# Antibody Fv design against a Eubacteriales acyl carrier protein

The target was an acyl carrier protein from Eubacteriales. The site comprised one face of a helix, the loop after it and a short second helix, mixing hydrophobic side chains with glutamates.

Target sequence: MSIREEILGLIGESSALSVPVTEKTDLYRDLHLDSLSFVCLLVEIESRYHVTIELPEMQGCRAAGQLAALVEAKRGEGSP

Starting binder, an antibody Fv: VH: QVQLLESGAVLARPGTSVKISCKASGFKYTNYNLHWVKQRPGQGLEWIGGNPPFEGGIMYDPKFQGRVTITADTSTSTVFMELSSLRSEDTAVYYCARAGLVYFKYWGQGTLVTVSS VL: DIQMTQSPSSLSASVGDRVTITCKASQDVKLFLSWYQQKPEKAPKSLIYYVNRLADGVPSRFSGSGSGTDYTLTISSLQPEDFATYYCLQTIHSPYTFGGGTKVEIK

Binder residues are labelled heavy or light and numbered sequentially along each chain; residues without a chain label belong to the target. All structures and outcomes were computed predictions, not measurements.

Trial 1. The mutation was heavy Asn33 to Tyr, at a CDR-H1 position with no consistent target contact. The variant was predicted to bind about as avidly as the starting design, which remained the working design. The new ring lay against Leu55 and Pro56, but that added contact brought no evident benefit.

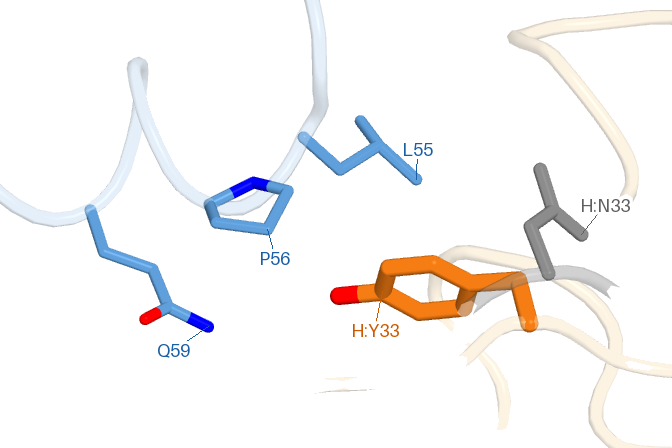
Heavy Asn33 to Tyr near Leu55, Pro56 and Gln59, with the old side chain gray, the new one orange and target residues blue. Each close-up shows one of several predicted models, with close polar atoms joined by dashes; only those that persist from model to model count as bonds in the text.

Trial 2. Light Tyr50, which rested on Cys40 and Val43 from CDR-L2, was changed to Val. In the prediction, this variant performed worse than the working design and was dropped. It had no reliable pose. Valine may have been too short to cover the helix face as the ring had.

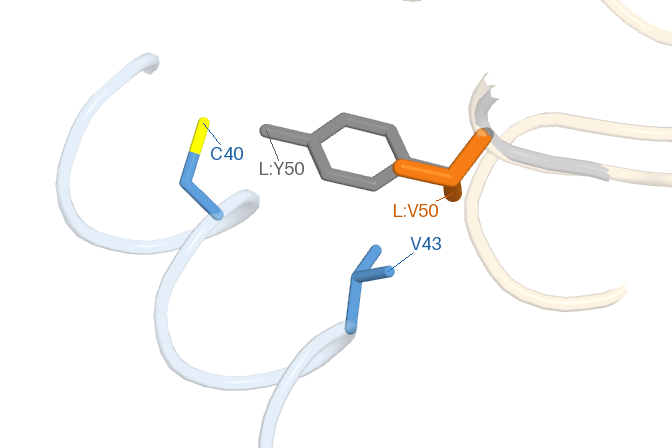
Light Tyr50 to Val, overlaid on the earlier design's pose, with Cys40 and Val43.

Trial 3. Light Phe32 to Asn replaced a CDR-L1 ring that lay on Leu36 and Val39. Predicted affinity fell sharply, and the mutation was discarded. The complex could not be modelled with confidence. A small polar amide was probably a poor partner for these two aliphatic side chains.

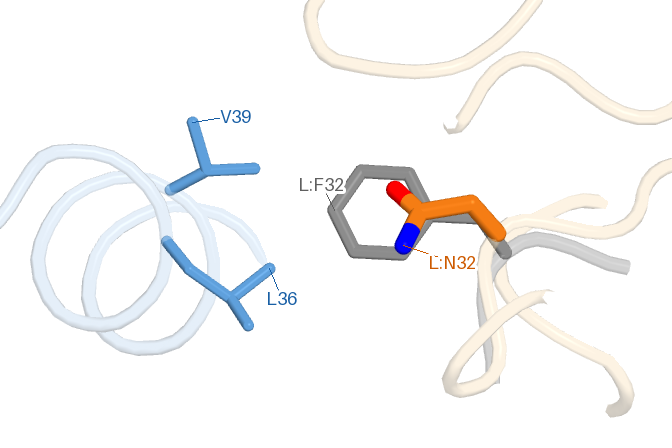
Light Phe32 to Asn, with Leu36 and Val39.

Trial 4. Heavy Gly100, a CDR-H3 residue with no regular target contact, became His. The variant was predicted to bind better and became the working design. The histidine hydrogen-bonded to Glu46 and packed against Glu46 and Glu54, while heavy Leu101 lost its packing on Glu46 and light Arg53 its packing on Ser47. The imidazole probably helped by filling empty space and offering a donor to a carboxylate.

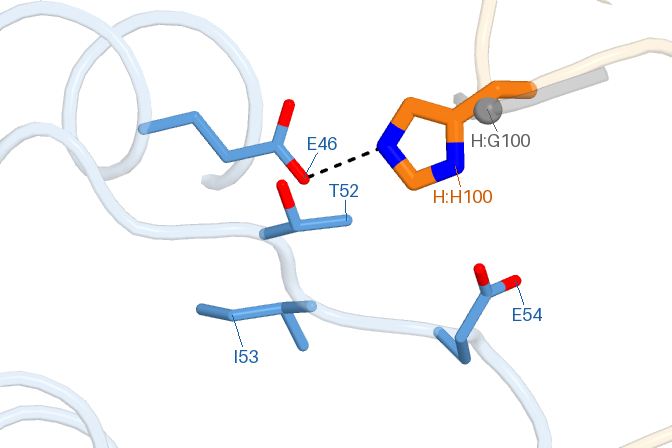
Heavy Gly100 to His, with Glu46, Thr52, Ile53 and Glu54.

Trial 5. Three mutations were combined: heavy Tyr29 to Phe, heavy Leu101 to Val and light Tyr50 to Lys. The CDR-H1 tyrosine had touched Glu54, Pro56 and Glu57; the leucine, Leu42, Val43 and Leu55; and the light tyrosine, Cys40 and Val43. The computed effect on binding was strongly detrimental, and none was kept. No dependable pose emerged. Shortening the leucine or placing a charge on the hydrophobic face could each have contributed.

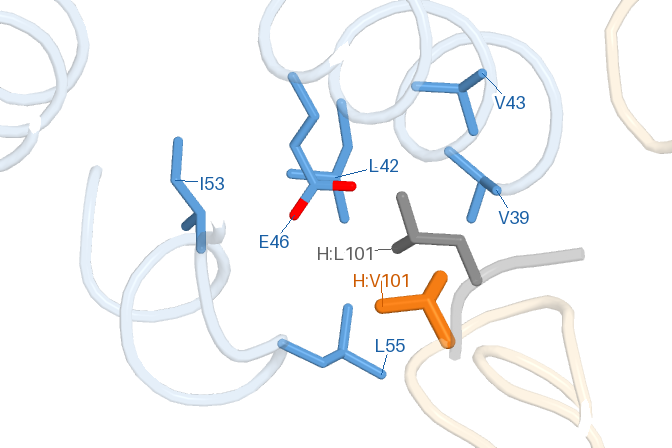
Heavy Leu101 to Val, with Val39, Leu42, Val43, Glu46, Ile53 and Leu55.

Trial 6. Heavy Leu101 to Gly removed the CDR-H3 side chain that sat among Leu42, Val43 and Leu55. The variant showed a large loss in predicted affinity and was set aside. Glycine made no lasting contact, although heavy Lys28 gained a salt bridge to Glu57 and heavy Val102 reached Val39. An emptied hollow or a more flexible loop may have outweighed those gains.

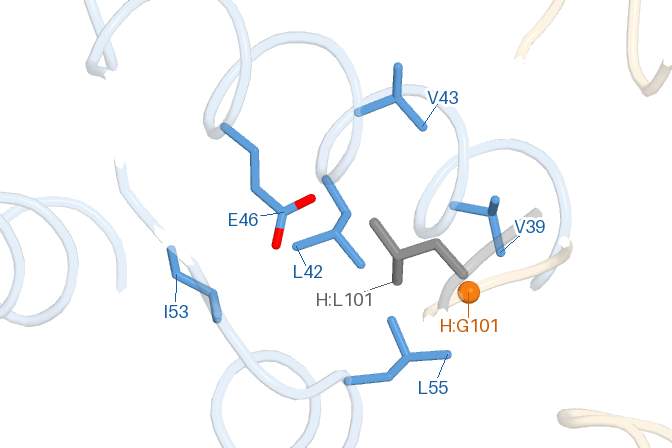
Heavy Leu101 to Gly, with Val39, Leu42, Val43, Glu46, Ile53 and Leu55.

Trial 7. The same heavy Leu101, still against Leu42, Val43 and Leu55, was changed to Arg. This binder was expected to bind far less avidly than the working design, so leucine stayed. Its placement on the target was uncertain. A long, charged side chain presumably fitted the hydrophobic hollow poorly, even with Glu46 nearby.

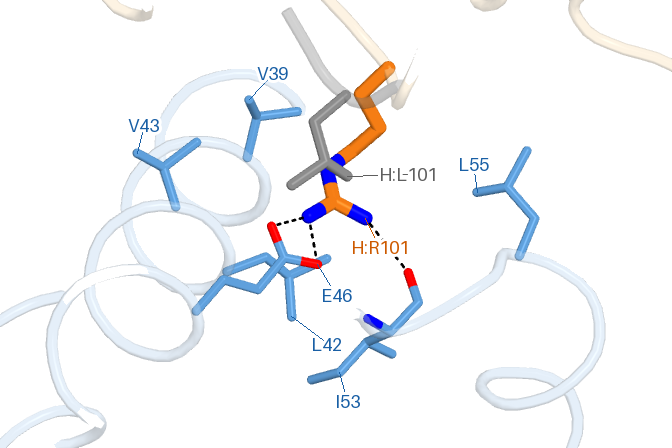
Heavy Leu101 to Arg, with Val39, Leu42, Val43, Glu46, Ile53 and Leu55.

Trial 8. The mutations were heavy Val102 to Tyr, light Tyr50 to Phe and light Arg53 to Tyr. The valine had grazed Val39 and Val43, the tyrosine had covered Cys40 and Val43, and the arginine had formed a salt bridge with Glu44 and a hydrogen bond with Ser47. The modelled variant performed worse and was dropped. Heavy Tyr102 only brushed Val39, and light Phe50 lay on Val39 and Val43. Light Tyr53 packed on Val43 and Ser47 and hydrogen-bonded to Glu44. Heavy Phe54 lost Ser35 and Val39, and light Phe32 lost Val39, so disturbed packing may have mattered, though no single mutation could be blamed.

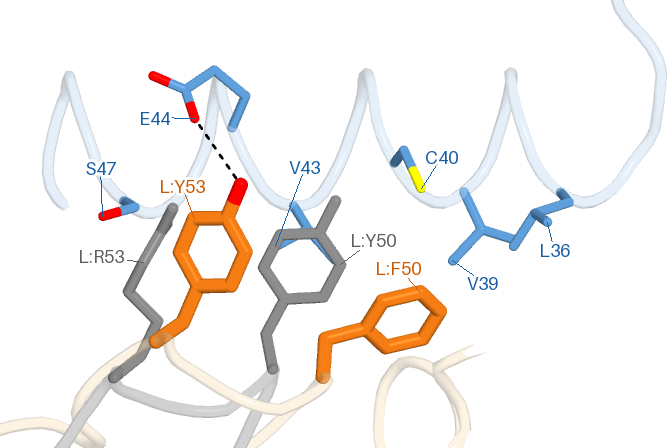
Light Arg53 to Tyr and light Tyr50 to Phe, with Leu36, Val39, Cys40, Val43, Glu44 and Ser47.

Trial 9. Heavy Leu101 to Ser again altered the contact with Leu42, Val43 and Leu55. Predicted affinity held, and the working design was unchanged. Serine only skimmed Leu42, Val43 and Glu46. Light Tyr50 gained a hydrogen bond to Glu46, heavy Phe54 a backbone hydrogen bond to Ser35, and light Leu31 a contact with Val43, while the Glu44 salt bridge disappeared. This rearrangement may have compensated, but the contacts did not explain why serine was tolerated when glycine was not.

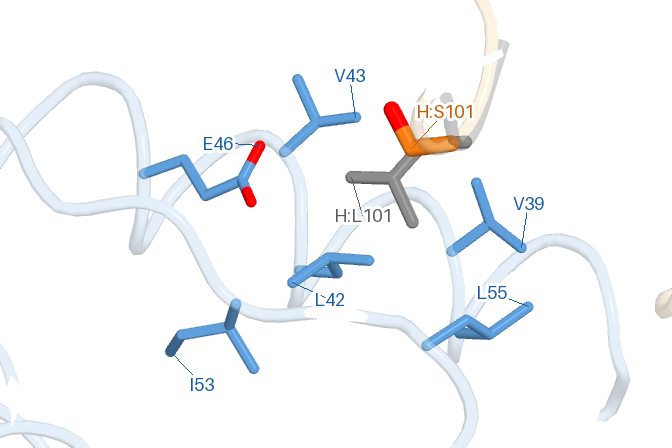
Heavy Leu101 to Ser, with Val39, Leu42, Val43, Glu46, Ile53 and Leu55.

Trial 10. Light Phe32 to Trp, light Arg53 to Leu and light Ile92 to Pro were made together. The phenylalanine had covered Leu36, Val39 and Cys40, the arginine had bonded to Glu44 and Ser47, and the CDR-L3 isoleucine had touched Leu36. The variant was predicted to bind much as before and was not adopted. Tryptophan kept the old contacts and added Val43, proline stayed on Leu36, and leucine only packed on Ser47. Broader aromatic coverage may have offset the lost salt bridge.

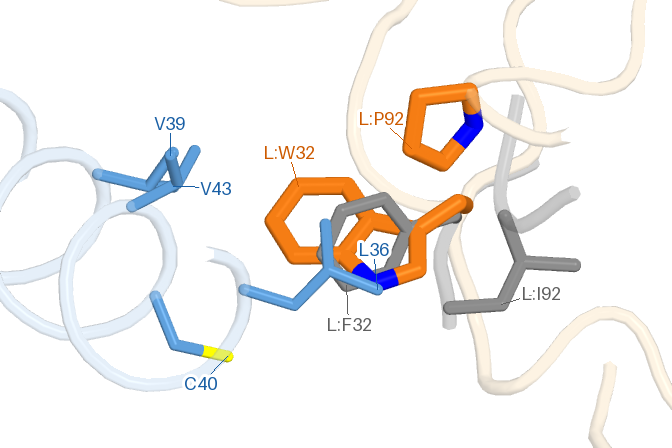
Light Phe32 to Trp and light Ile92 to Pro, with Leu36, Val39, Cys40 and Val43.

Trial 11. This trial combined heavy Tyr32 to Arg, heavy Arg98 to Lys and light Phe32 to Tyr. The old residues had, respectively, touched Pro56, formed a salt bridge with Glu54, and covered Leu36, Val39 and Cys40. The predicted effect on binding was severely detrimental, and the set was discarded. Neither new heavy residue held a target contact, and light Tyr32 retained only Leu36. The combined losses probably outweighed a new salt bridge from heavy Lys28 to Glu57.

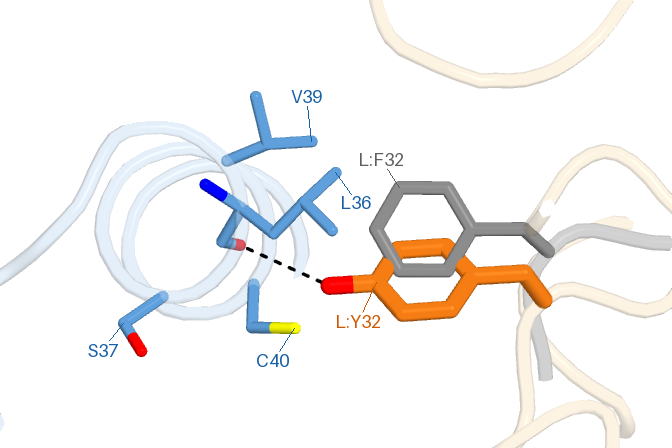
Light Phe32 to Tyr, with Leu36, Ser37, Val39 and Cys40.

Trial 12. The mutations were heavy Tyr32 to Pro, heavy His100 to Ser and light Asn52 to Asp. The tyrosine had touched Pro56 and the histidine Glu46 and Glu54, while the asparagine had no consistent contact. Computed affinity was essentially unchanged, and the working design stood. Proline and aspartate stayed clear of the target, and serine grazed Glu46 and Thr52 through Glu54. The Glu44 salt bridge was lost as well. New contacts, including a hydrogen bond from heavy Tyr29 to Glu57, may have balanced the losses.

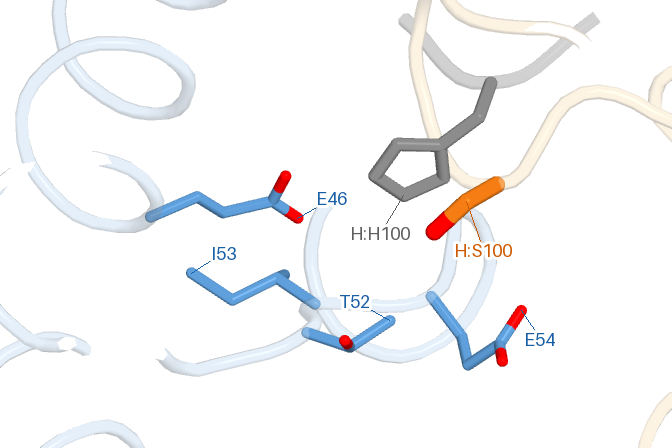
Heavy His100 to Ser, with Glu46, Thr52, Ile53 and Glu54.

Trial 13. Light Val51 to Ala shortened a CDR-L2 residue that had no steady hold on the target. The binder was expected to bind more avidly and became the working design. Alanine made no regular contact either, so the contacts did not explain the gain. An indirect effect on loop shape was possible.

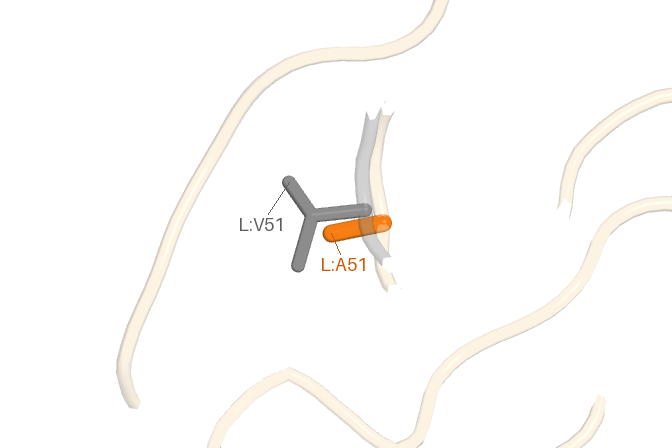
Light Val51 to Ala, with no target residue close enough to draw.

Trial 14. Heavy Pro53 to Trp, heavy Phe54 to Leu and heavy Leu101 to Tyr were combined. In CDR-H2, the proline had touched Leu55 and the phenylalanine Ser35, Phe38, Val39 and Leu55; the CDR-H3 leucine had met Leu42, Val43 and Leu55. The variant performed worse in the prediction and was dropped. Tryptophan lay on Val39 and the new leucine on Ser35 alone. Tyrosine packed on Leu42 and Leu55 and hydrogen-bonded to the Ile53 backbone. Heavy His100, heavy Val102 and light Phe32 each lost a contact, suggesting that the bulkier residues displaced their neighbours.

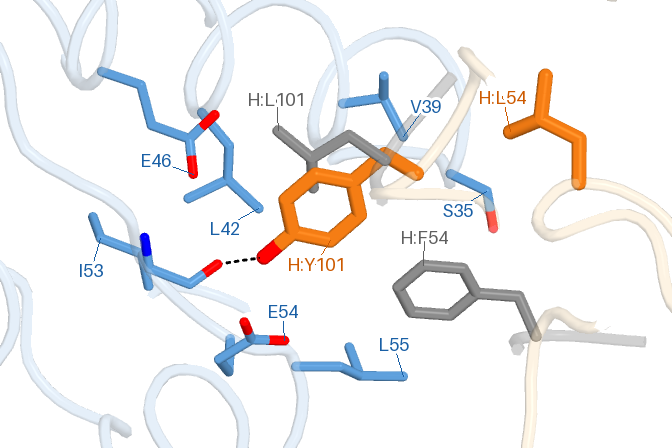
Heavy Leu101 to Tyr and heavy Phe54 to Leu, with Ser35, Val39, Leu42, Glu46 and Ile53 through Leu55.

Trial 15. Heavy Pro53, resting on Leu55, was changed to Val. Predicted affinity fell, and proline was retained. Valine barely reached Val39 and Leu55. Heavy Phe54 left Leu55 and picked up Leu36, and heavy Leu101 and Val102 both lost Val43. Proline's constrained backbone may have helped position the loop.

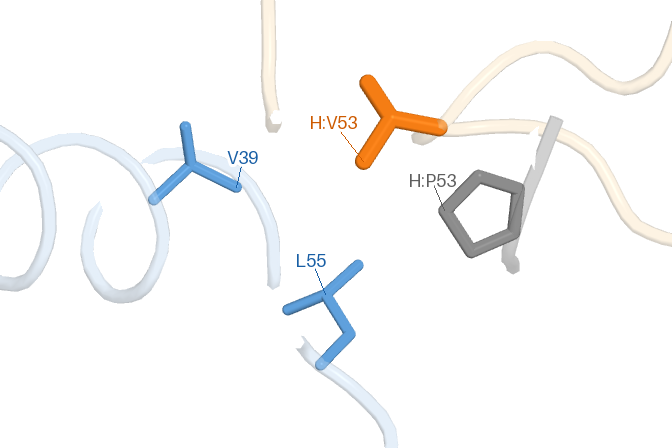
Heavy Pro53 to Val, with Val39 and Leu55 and the old binder overlaid on the new pose.

Trial 16. The mutations were heavy Asn33 to Gly, heavy Phe54 to Leu and heavy Ala99 to Leu. Only the phenylalanine had engaged the target consistently, at Ser35, Phe38, Val39 and Leu55. Given these mutations, the binder was predicted to bind better, and it became the working design. Heavy Leu54 packed on Ser35 and Leu36, the other two stayed out of contact, and light framework Tyr49 gained Val43. The loops may have settled differently, but credit could not be assigned, and heavy Leu54 had also been part of the poorer variant in trial 14.

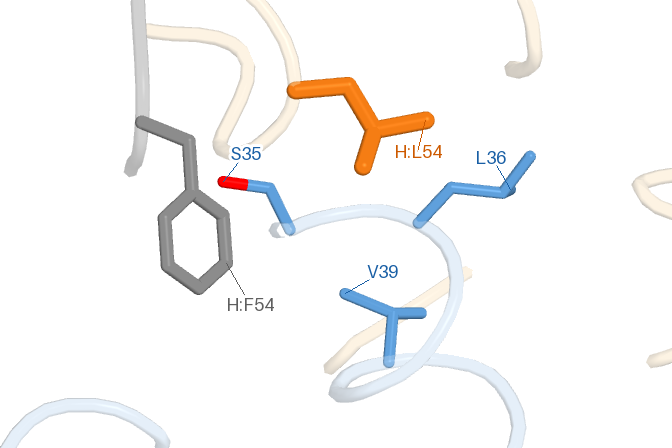
Heavy Phe54 to Leu, with Ser35, Leu36 and Val39 and the old binder overlaid on the new pose.

Trial 17. Heavy Thr30 to Pro, heavy Tyr32 to Val and light Ile92 to Trp came together. The threonine had no stable contact, the tyrosine had lain on Leu55 and Pro56, and the isoleucine had brushed Leu36. The computed effect on binding was favorable, and all three entered the working design. Tryptophan packed on Leu36, valine only grazed Pro56, and proline stayed clear, while heavy Lys28 gained packing on Glu57. Fuller coverage of Leu36 or a reshaped CDR-H1 could have been responsible.

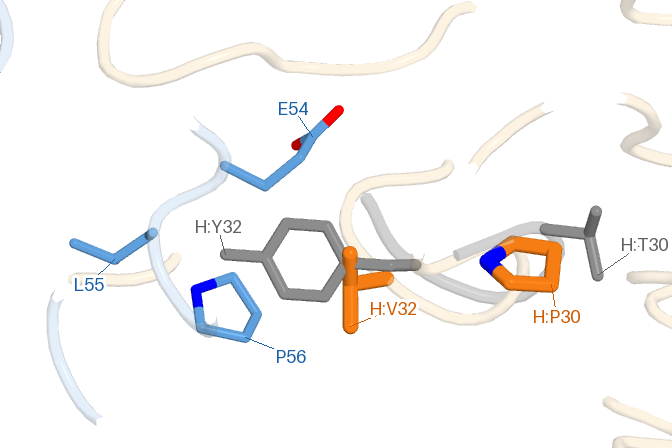
Heavy Tyr32 to Val and heavy Thr30 to Pro, with Glu54, Leu55 and Pro56.

Trial 18. Light Phe32, still covering Leu36, Val39 and Cys40, was changed to Val. The variant showed a loss in predicted affinity and was not kept. Valine just reached Cys40, and despite some added packing by heavy Val32 and Leu101, heavy Lys105 lost its hydrogen bond to Thr52 and two other heavy contacts lapsed. Hydrophobicity alone was apparently insufficient without a ring's reach.

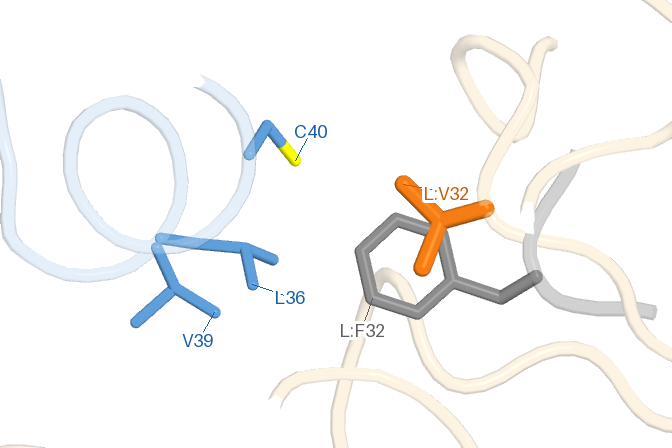
Light Phe32 to Val, with Leu36, Val39 and Cys40.

The best design came from trial 17 and was predicted to bind far better than the start, with a confidently modelled interface. It carried heavy Pro30, Val32, Gly33, Leu54, Leu99 and His100, and light Ala51 and Trp92.

Final sequence: VH: QVQLLESGAVLARPGTSVKISCKASGFKYPNVGLHWVKQRPGQGLEWIGGNPPLEGGIMYDPKFQGRVTITADTSTSTVFMELSSLRSEDTAVYYCARLHLVYFKYWGQGTLVTVSS VL: DIQMTQSPSSLSASVGDRVTITCKASQDVKLFLSWYQQKPEKAPKSLIYYANRLADGVPSRFSGSGSGTDYTLTISSLQPEDFATYYCLQTWHSPYTFGGGTKVEIK

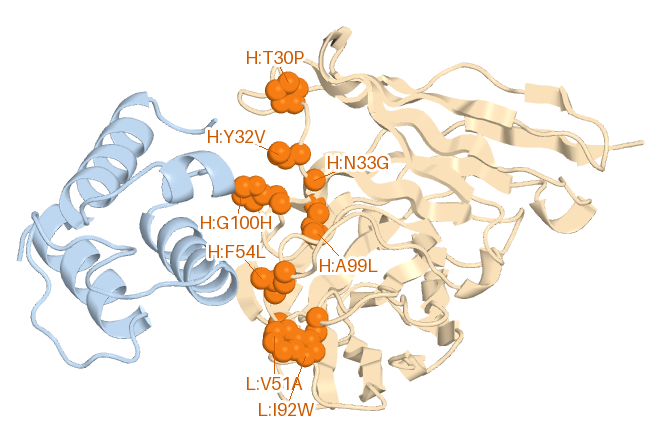
The final complex, with the target pale blue, the binder pale orange and side chains that differ from the start as orange spheres.

The predictions favored broad hydrophobic coverage of Leu36, Val39, Cys40 and Val43. That meant Phe at light 32, or possibly Trp, and Tyr at light 50, with light Trp92 and heavy Leu54 also meeting Leu36 in the best design. Heavy Leu101 suited the hollow by Leu42 and Val43, although Ser was tolerated.

Around that patch, the favored design met the glutamates with donors and positive charges: heavy His100 at Glu46, heavy Arg98 at Glu54, heavy Lys28 at Glu57 and light Arg53 at Glu44. Heavy Tyr29 covered Glu54, Pro56 and Glu57, and heavy Lys105 bonded to Thr52. Only the histidine was shown to help on its own, and both it and the Glu44 salt bridge could be lost without net cost alongside other changes.

The predictions argued against Asn or Val at light 32, Val at light 50, Gly or Arg at heavy 101, and Val in place of heavy Pro53. They also favored Ala over Val at light 51, a position that mattered without touching the target.